The target is an RNA ligase/cyclic nucleotide phosphodiesterase family protein from Juglandaceae, possibly a single domain of it: MSQGYAIELYFETALENQVLKAWNVLARCNISKKLIDNQSRPHITLFSSPSIDPPMLENVLKSLASKQEYLPLSFSSIGTLPDENNLLFLSPTPSLSLLQFQAQLCDAMQKEGIEISDQYRQNSWIPYCKVAEEVPSTQMADAYTLVRKLKLPVSGYAVDIGLVEFPPMRELFSFVLGNSEEA

The starting design is a 63-residue minibinder: GFTEKQDAALSRLAIKYLYKYDEAIEPDDPDAVTDELIDEVVEEFKELFKDEKNNEEFWRRIR

Here is the predicted structure of the unmutated complex.
């Protein structure tokens, strides 16, 4: 895992637990262990960069979170991207509020001088929650079959936004959405 | 009592524990670990870790 930072959106416990079950099943079947081994939490990545100013982002995230209500999420499909990582993820049902929230984050970061890389720009960002990565090519069909056992859709709310650094995975701070008092 | 963040962390720990160490759990079935089973293990963890409520390093480690 290369050095970097990510802004992550986290879910209420019931939804988080559903994703964790998929992570643990895939790990126990020796298909994908990275998410468990890295001590990650189920999340949607809103932005990632190899270089970040944590104190400045703390102010940005605190302000953004205080203005945003819990975001409804319904993970309704399983997807992958054509890349060398053999990624498998849950995709949320299209949501204007989620797209607007991520766009607001990027706008706030741009105002602070942060360059928004192409994959996080409007019209390019693909929201998803990883369930597997670096899956051996010969096991992708098995991985998909296991993730289907979650019986989508699984629904709930996004309730926290945080900043993590890696490696090792370490949460630097997080804020509860819609709460003027920080967690 | 434990905070909501601490409860969530214990739930995550309970799921990992069940899939790793409970031999009765079907290894390829996400439904094998039920909410009731998670709650049972969380209650055991709360008793086991009751003296760790204010231990910041402990909670950082089990995240």
């Amino acid at each position: 895992m290369s050095q970097g930072y990510a802004i992550e959106l986290y879910f209420e416990t019931a939804l988080e637990n559903q994703v964790l079950k998929a992570w643990n099943v895939l790990a126990r079947c020796n298909i994908s262990k990275k998410l468990i081994d890295n001590q990650s939490r189920p999340h949607i990545t809103l932005f990632s960069s190899p270089s970040i100013d944590p104190p400045m982002l703390e102010n940005v995230l605190k302000s953004l979170a205080s203005k945003q209500e819990y975001l409804p999420l319904s993970f309704s499909s399983i997807g992958t991207l054509p890349d060398e990582n053999n990624l498998l993820f849950l995709s949320p049902t299209p949501s204007l509020s989620l797209l607007q929230f991520q766009a607001q984050l990027c706008d706030a970061m741009q105002k602070e001088g942060i360059e928004i890389s192409d994959q996080y720009r409007q019209n390019s960002w693909i929201p998803y929650c990883k369930v597997a990565e670096e899956v051996p090519s010969t096991q992708m069909a098995d991985a998909y079959t296991l993730v289907r056992k979650l019986k989508l859709p699984v629904s709930g709310y996004a309730v926290d936004i945080g900043l993590v650094e890696f490696p090792p995975m370490r949460e630097l701070f997080s804020f509860v959405l819609g709460n003027s008092e920080e967690a | 009592g434990f905070t909501e963040k601490q409860d969530a962390a214990l739930s995550r720990l309970a799921i990992k524990y069940l899939y790793k160490y409970d031999e009765a759990i079907e290894p390829d079935d996400p439904d094998a670990v039920t909410d009731e089973l998670i709650d049972e293990v969380v209650e055991e963890f709360k008793e086991l870790f009751k003296d760790e409520k204010n231990n910041e390093e402990f909670w950082r480690r089990i995240r």

The site includes a helical stretch of the target from Glu16 to Cys29, with Leu146, Lys149 and Leu150 nearby. It continues past Ile36 and the Gln39 to Arg41 loop to strands carrying Glu8, Tyr10, Arg170 and Glu171. At the start, the binder's first helix lies against the helical stretch, the following loop reaches toward target Lys149, and the C-terminus meets the strands. All structures here are predicted, and every binding outcome is computed from their interfaces rather than measured.

The first mutant carries A8Y, in the binder's first helix, and is predicted to bind worse than the starting design. Alanine only grazes target Thr13, whereas tyrosine rests against it. Elsewhere, binder Arg63 gains a salt bridge to target Glu8, but binder Ile25 loses its backbone hydrogen bond to Arg28. These mixed changes offer no clear cause.

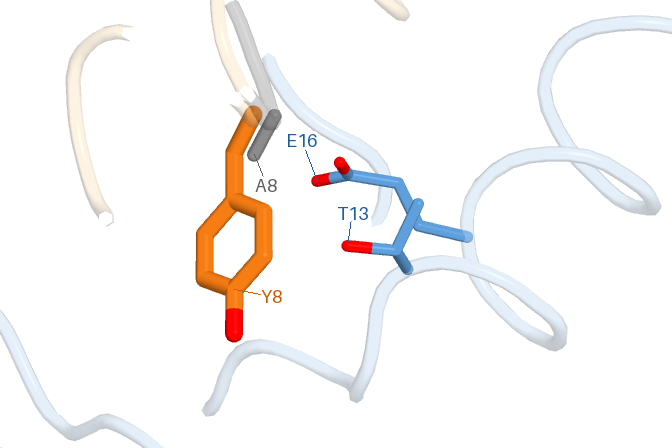
A8Y near target Thr13 and Glu16, with the old side chain in gray, the new one in orange and target residues in blue. Dashes in these pictures mark polar contacts in a single prediction; the description keeps to bonds found in a majority of the models.

With I15W, further along that helix, predicted binding is stronger. Isoleucine lies against target Asn17 and Leu20. Tryptophan keeps Leu20, extends across Lys21 and Asn24, and adds a backbone-mediated hydrogen bond with Asn24, while binder Tyr19 shifts onto Ala27 and Arg28. The broad indole ring probably covers this face of the target helix more fully. This mutant becomes the best design so far, and Trp15 is carried forward.

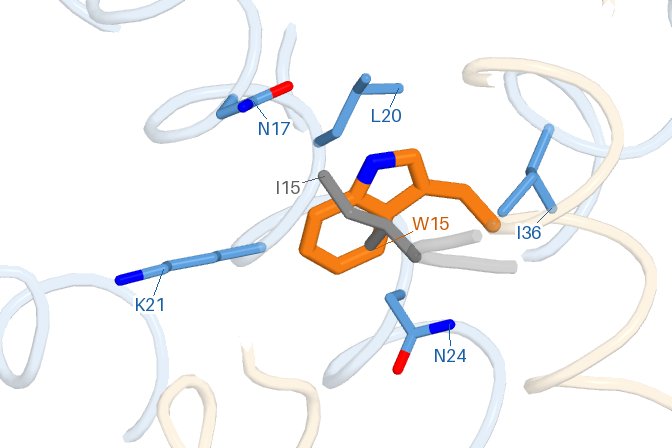
I15W among target Asn17, Leu20, Lys21, Asn24 and Ile36.

Combining P27Q in the binder's loop with R61M in its third helix makes it far less likely to bind, by the model. Pro27 has only glancing contact with target Val25, Arg28 and Cys29, as does Arg61 with Gln39 and Met169. The mutant cannot be placed reliably on the target. Losing proline may loosen the loop, but the two replacements cannot be judged separately.

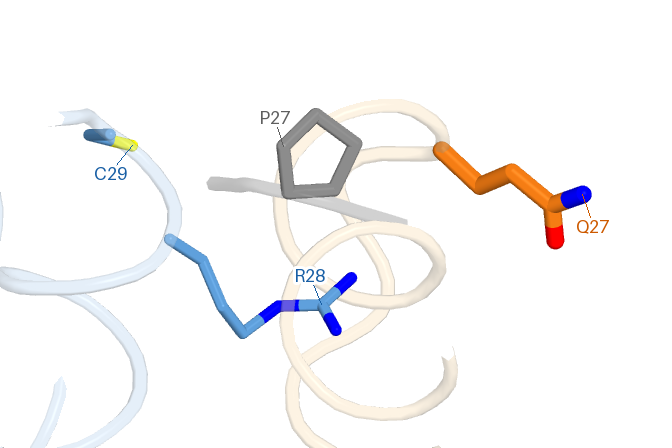
P27Q near target Arg28 and Cys29, with the mutant laid onto the earlier design's pose.

Predicted affinity falls sharply with R12Y, in the first helix. The arginine lies against target Glu16 and Arg41, forming a salt bridge with the glutamate despite the positive neighbor. Tyrosine gives up these contacts and leans on Ser40, and binder Lys5 loses its links to Glu171 and Ser174. A neutral ring appears to be a poor substitute for the charge pair.

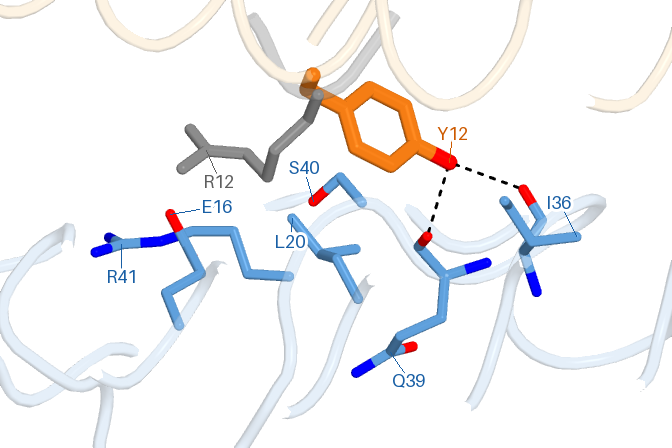
R12Y with target Glu16, Leu20, Ser40 and Arg41.

R12M, at the same position, is predicted to diminish binding, though less severely. Methionine finds a hydrophobic partner in target Leu20 but cannot form the salt bridge to Glu16. Both neutral replacements remove the repulsion from Arg41 and still fare worse, which suggests that the attraction to Glu16 matters more.

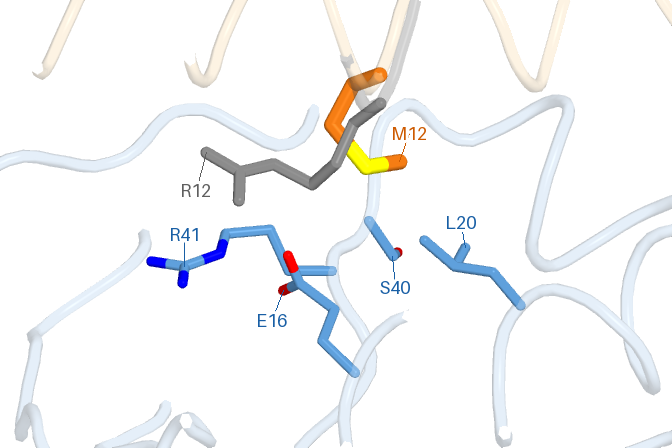
R12M with target Glu16, Leu20, Ser40 and Arg41.

A mutant with both W15R and Y19R in the first helix is predicted to bind much worse. Binder Trp15 covers target Leu20, Lys21 and Asn24, and Tyr19 reaches Ala27, Arg28, Lys33 and Ile36. With arginines in their place, no dependable binding arrangement emerges. Trading rings for positive charges on an already basic surface is a plausible cause, although each replacement's share is unknown.

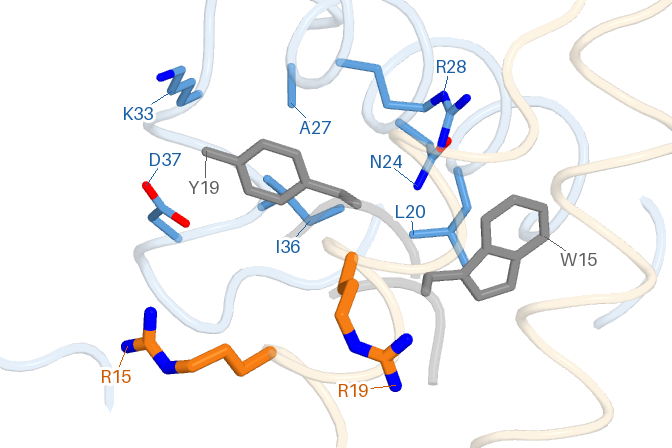
W15R and Y19R laid onto the earlier design's pose, near target Leu20, Asn24, Arg28, Lys33 and Ile36.

At the binder's C-terminus, R63S makes predicted binding weaker. Arginine forms salt bridges with target Glu8 and Glu171 and hydrogen bonds with Tyr10 and the backbone of Gln39. Serine, short and uncharged, merely brushes Gln39. Binder Arg60 also loses its hydrogen bonds to the backbone of Glu171 and Leu172, so the terminal arginine may help seat its neighbors.

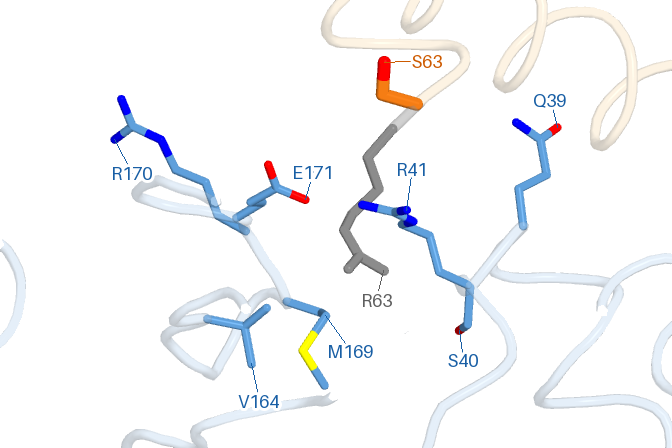
R63S near target Gln39, Arg41, Met169 and Glu171.

Y19M, in the first helix, is also predicted to bind worse. Tyrosine spans target Ala27, Arg28, Lys33 and Ile36, while methionine retains only Ile36. The binder's loop also rearranges its backbone hydrogen bonds to Arg28. A slender chain probably cannot cover as much of this patch as a flat ring does.

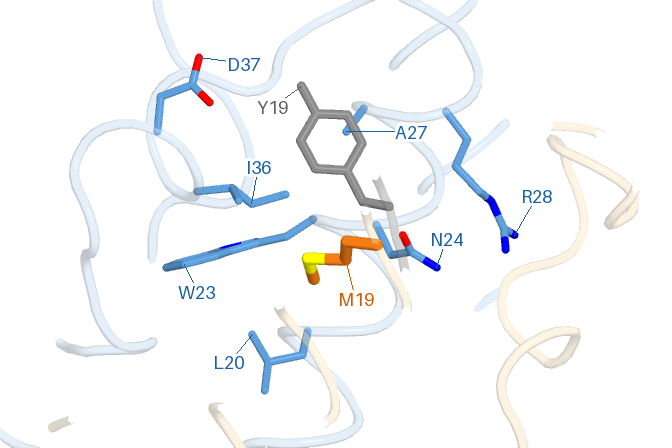
Y19M with target Asn24, Ala27, Arg28 and Ile36.

The loop replacement D29Y brings a large fall in predicted affinity. Aspartate scarcely meets target Val25, and tyrosine settles against Lys149, while binder Pro30 loses contact with Val25. These small shifts do not account for the size of the effect. The aspartate might support the loop's shape or offset the target's positive charge.

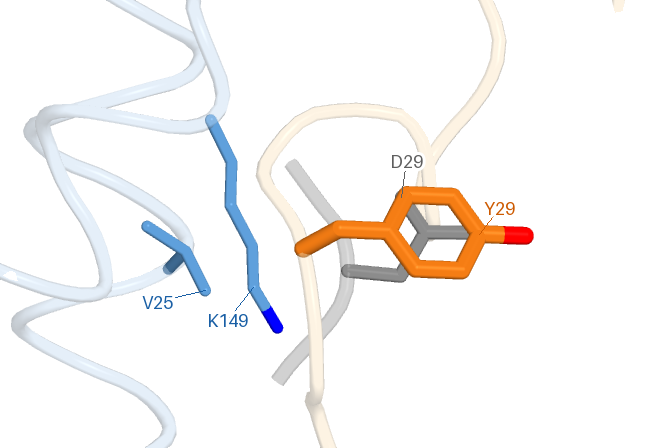
D29Y near target Val25 and Lys149.

R63K keeps the positive charge at the C-terminus, yet the mutant is less likely to bind, by the model. Lysine only skims target Gln39, Ser40, Met169 and Glu171, reproducing none of arginine's salt bridges or hydrogen bonds. Taken with the serine result, this suggests a need for arginine's reach and its guanidinium group, which can bond in several directions at once.

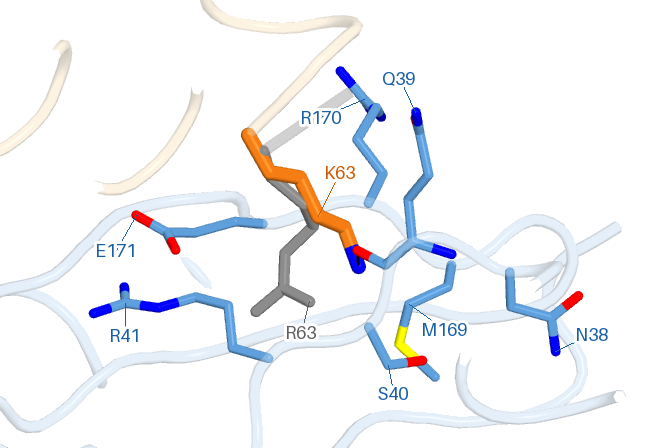
R63K near target Gln39, Ser40, Met169 and Glu171.

Together, the loop replacements A24E and P30F are predicted to boost binding. Neither alanine nor glutamate at position 24 makes lasting contact with the target. Pro30 sits against target Lys21, Val25, Lys149 and Leu150, and phenylalanine keeps these while adding Ala22 and Leu146. Better filling of this largely hydrophobic patch is an appealing explanation, but neither replacement is tested alone. Both are carried forward with Trp15 in the new best design so far.

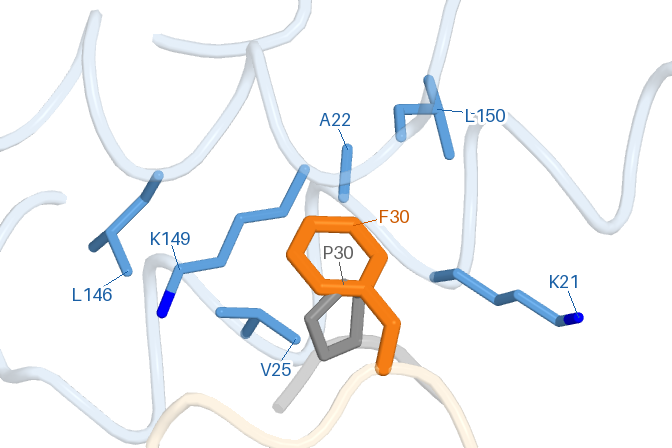
P30F among target Lys21, Ala22, Val25, Leu146, Lys149 and Leu150.

With L18P in the first helix, predicted binding is essentially unchanged. Leucine and proline both have only marginal contact with target Asn24. Binder Tyr19 loses Ala27, Lys33 and Ile36, while Tyr17 picks up Ile36 and Glu57 comes against Arg170, so gains and losses may cancel. Proline usually disrupts helices, which makes this tolerance unexpected. The design keeps Leu18.

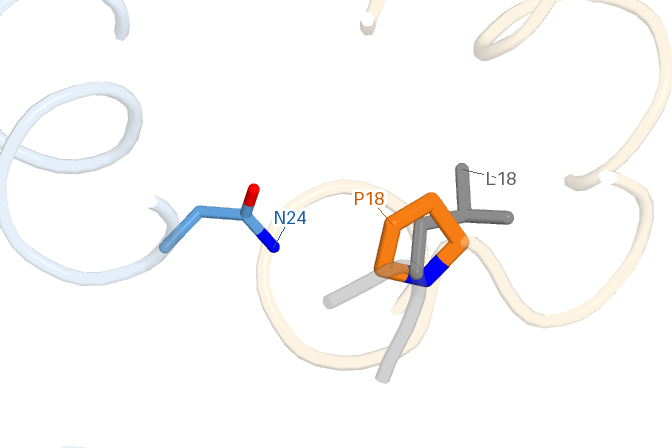
L18P beside target Asn24.

F30K, in the loop, makes predicted binding much weaker. Lysine still lies against target Lys149 and Leu150, but it loses the ring's contacts with Ala22, Val25 and Leu146 and brings a positive charge close to Lys21. Since binder Glu24 is retained, the result shows that position 30 matters in its own right, probably as a nonpolar plug between the target's lysines.

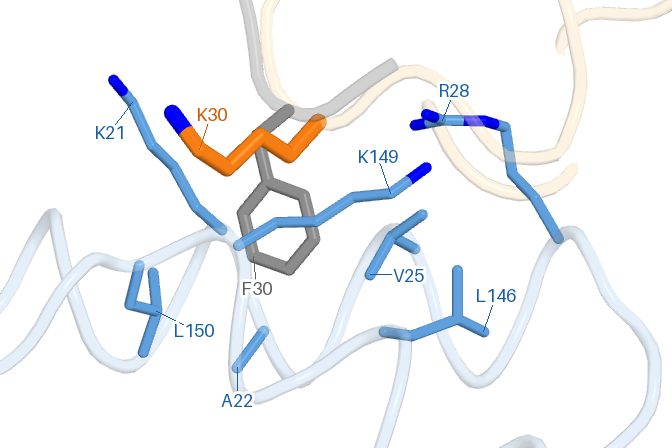
F30K among target Lys21, Ala22, Val25, Leu146, Lys149 and Leu150.

Pairing K16S in the first helix with E44I in the second is predicted to diminish binding greatly. Binder Lys16 lies along target Ile36 and hydrogen bonds to the backbone of Ser40, and serine reaches neither. Position 44 stays off the interface with either side chain. The lost lysine contacts are the visible change, though an effect of Ile44 on the binder's fold cannot be excluded.

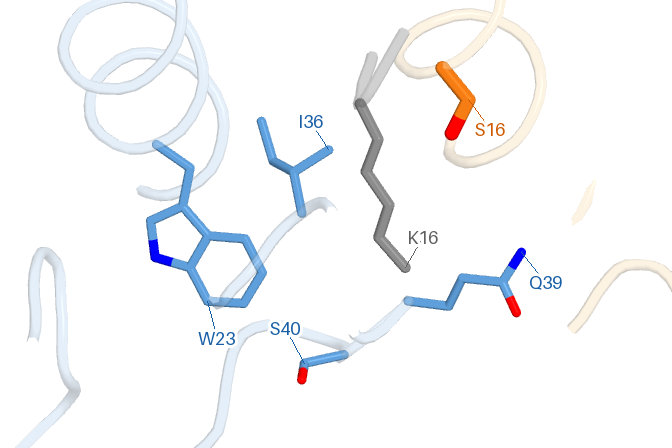
K16S near target Trp23, Ile36, Gln39 and Ser40.

The mutant with R12H in the first helix and D28I in the loop is far less likely to bind, by the model. The original residues form salt bridges, binder Arg12 with target Glu16 and binder Asp28 with Lys149. Mostly neutral histidine and nonpolar isoleucine suit neither partner, and the predicted placement becomes unreliable. This fits the earlier results at position 12 but does not isolate the role of Asp28.

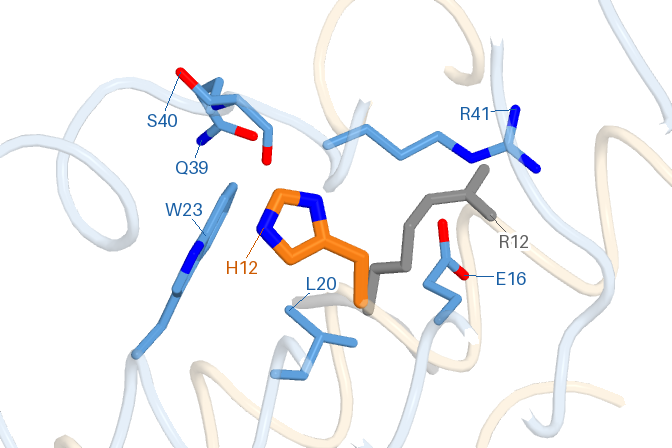
R12H near target Glu16, Leu20, Ser40 and Arg41.

Predicted affinity falls steeply when K5R in the first helix is joined by A32Q in the loop. Binder Lys5 forms a salt bridge with target Glu171 and a hydrogen bond to the backbone of Ala183, whereas arginine bonds to Ser174 instead. Glutamine at position 32 loses alanine's faint contact with Arg28. Keeping a charge does not guarantee keeping its partner, although either replacement could be responsible for the outcome.

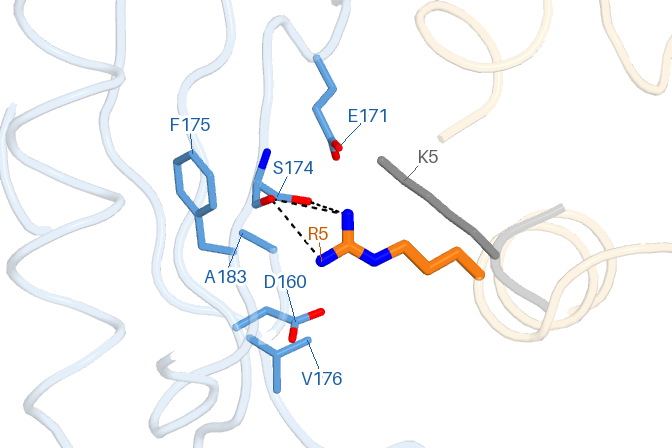
K5R near target Glu171, Ser174 and Ala183.

With E57Y, in the third helix, the design is predicted to bind far worse. Glutamate forms a salt bridge with target Arg170, while tyrosine finds no stable partner. The negative charge may be especially useful because binder Arg60 and Arg61 also crowd Arg170. Further away, binder Lys5 lets go of Ala183 and Tyr19 of Asn24.

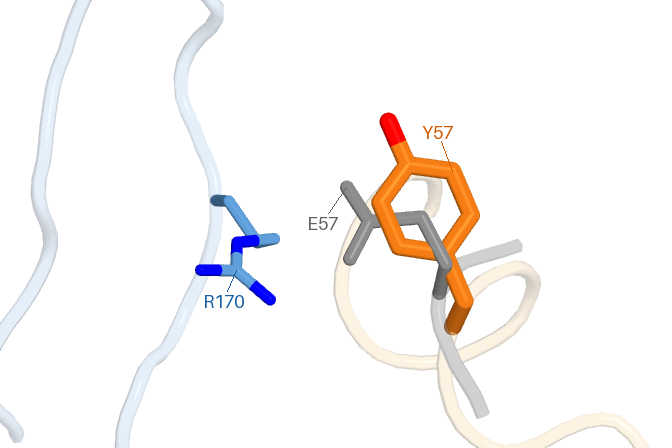
E57Y beside target Arg170.

Y19L in the first helix, combined with I62F in the third, gives weaker predicted binding. Tyrosine here covers target Asn24, Ala27, Lys33 and Ile36, while leucine touches just Ala27 and Arg28. Phe62 loses isoleucine's slight contact with Gln39, and the salt bridge from binder Glu57 to Arg170 also disappears. The reduced coverage echoes Y19M, but Phe62 may contribute too.

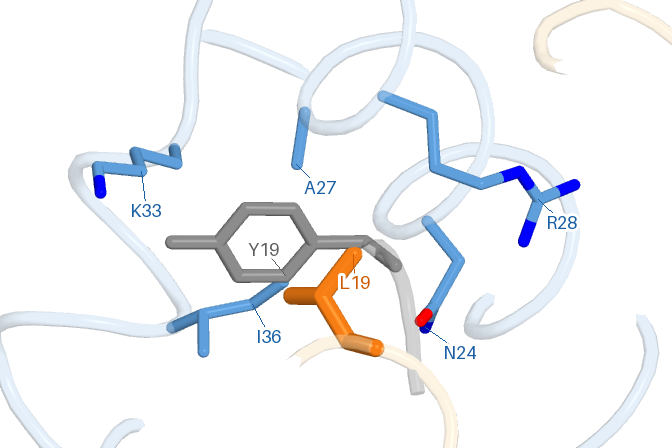
Y19L with target Asn24, Ala27, Arg28, Lys33 and Ile36.

The best design overall carries I15W, A24E and P30F. It has a confidently modelled interface and is predicted to bind far better than the starting design: GFTEKQDAALSRLAWKYLYKYDEEIEPDDFDAVTDELIDEVVEEFKELFKDEKNNEEFWRRIR

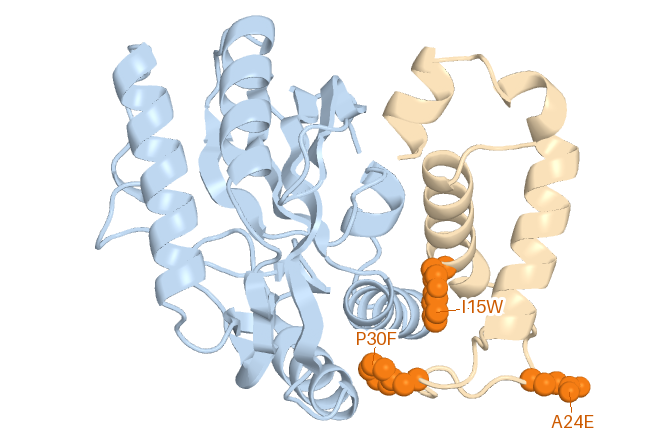
The whole final complex, with the target in pale blue, the binder in pale orange and the side chains that differ from the start as orange spheres.

For this target, the predictions favor broad aromatic side chains on the helical part of the site. Binder Trp15 covers target Asn17, Leu20 and Lys21, Tyr19 spans Ala27, Lys33 and Ile36, and Phe30 fills the patch around Ala22, Val25, Leu146 and Leu150.

Around these rings, they favor specific charge pairs: binder Arg12 with target Glu16, Glu57 with Arg170, and Arg63 with Glu8, backed by a hydrogen bond to Tyr10. Binder Lys5, Lys16, Pro27, Asp28 and Arg61 also contact the target and look worth keeping, though they are changed only in double mutants. The separate value of Glu24 is unknown.

The predictions argue against positive charge at position 30, slimmer side chains at 19, neutral residues at the salt bridges, and lysine as a stand-in for Arg63. They also discourage adding rings indiscriminately, since tyrosine fares worse at positions 8, 12, 29 and 57. Bulk appears to help where it extends existing nonpolar contact and leaves the charge pairs intact.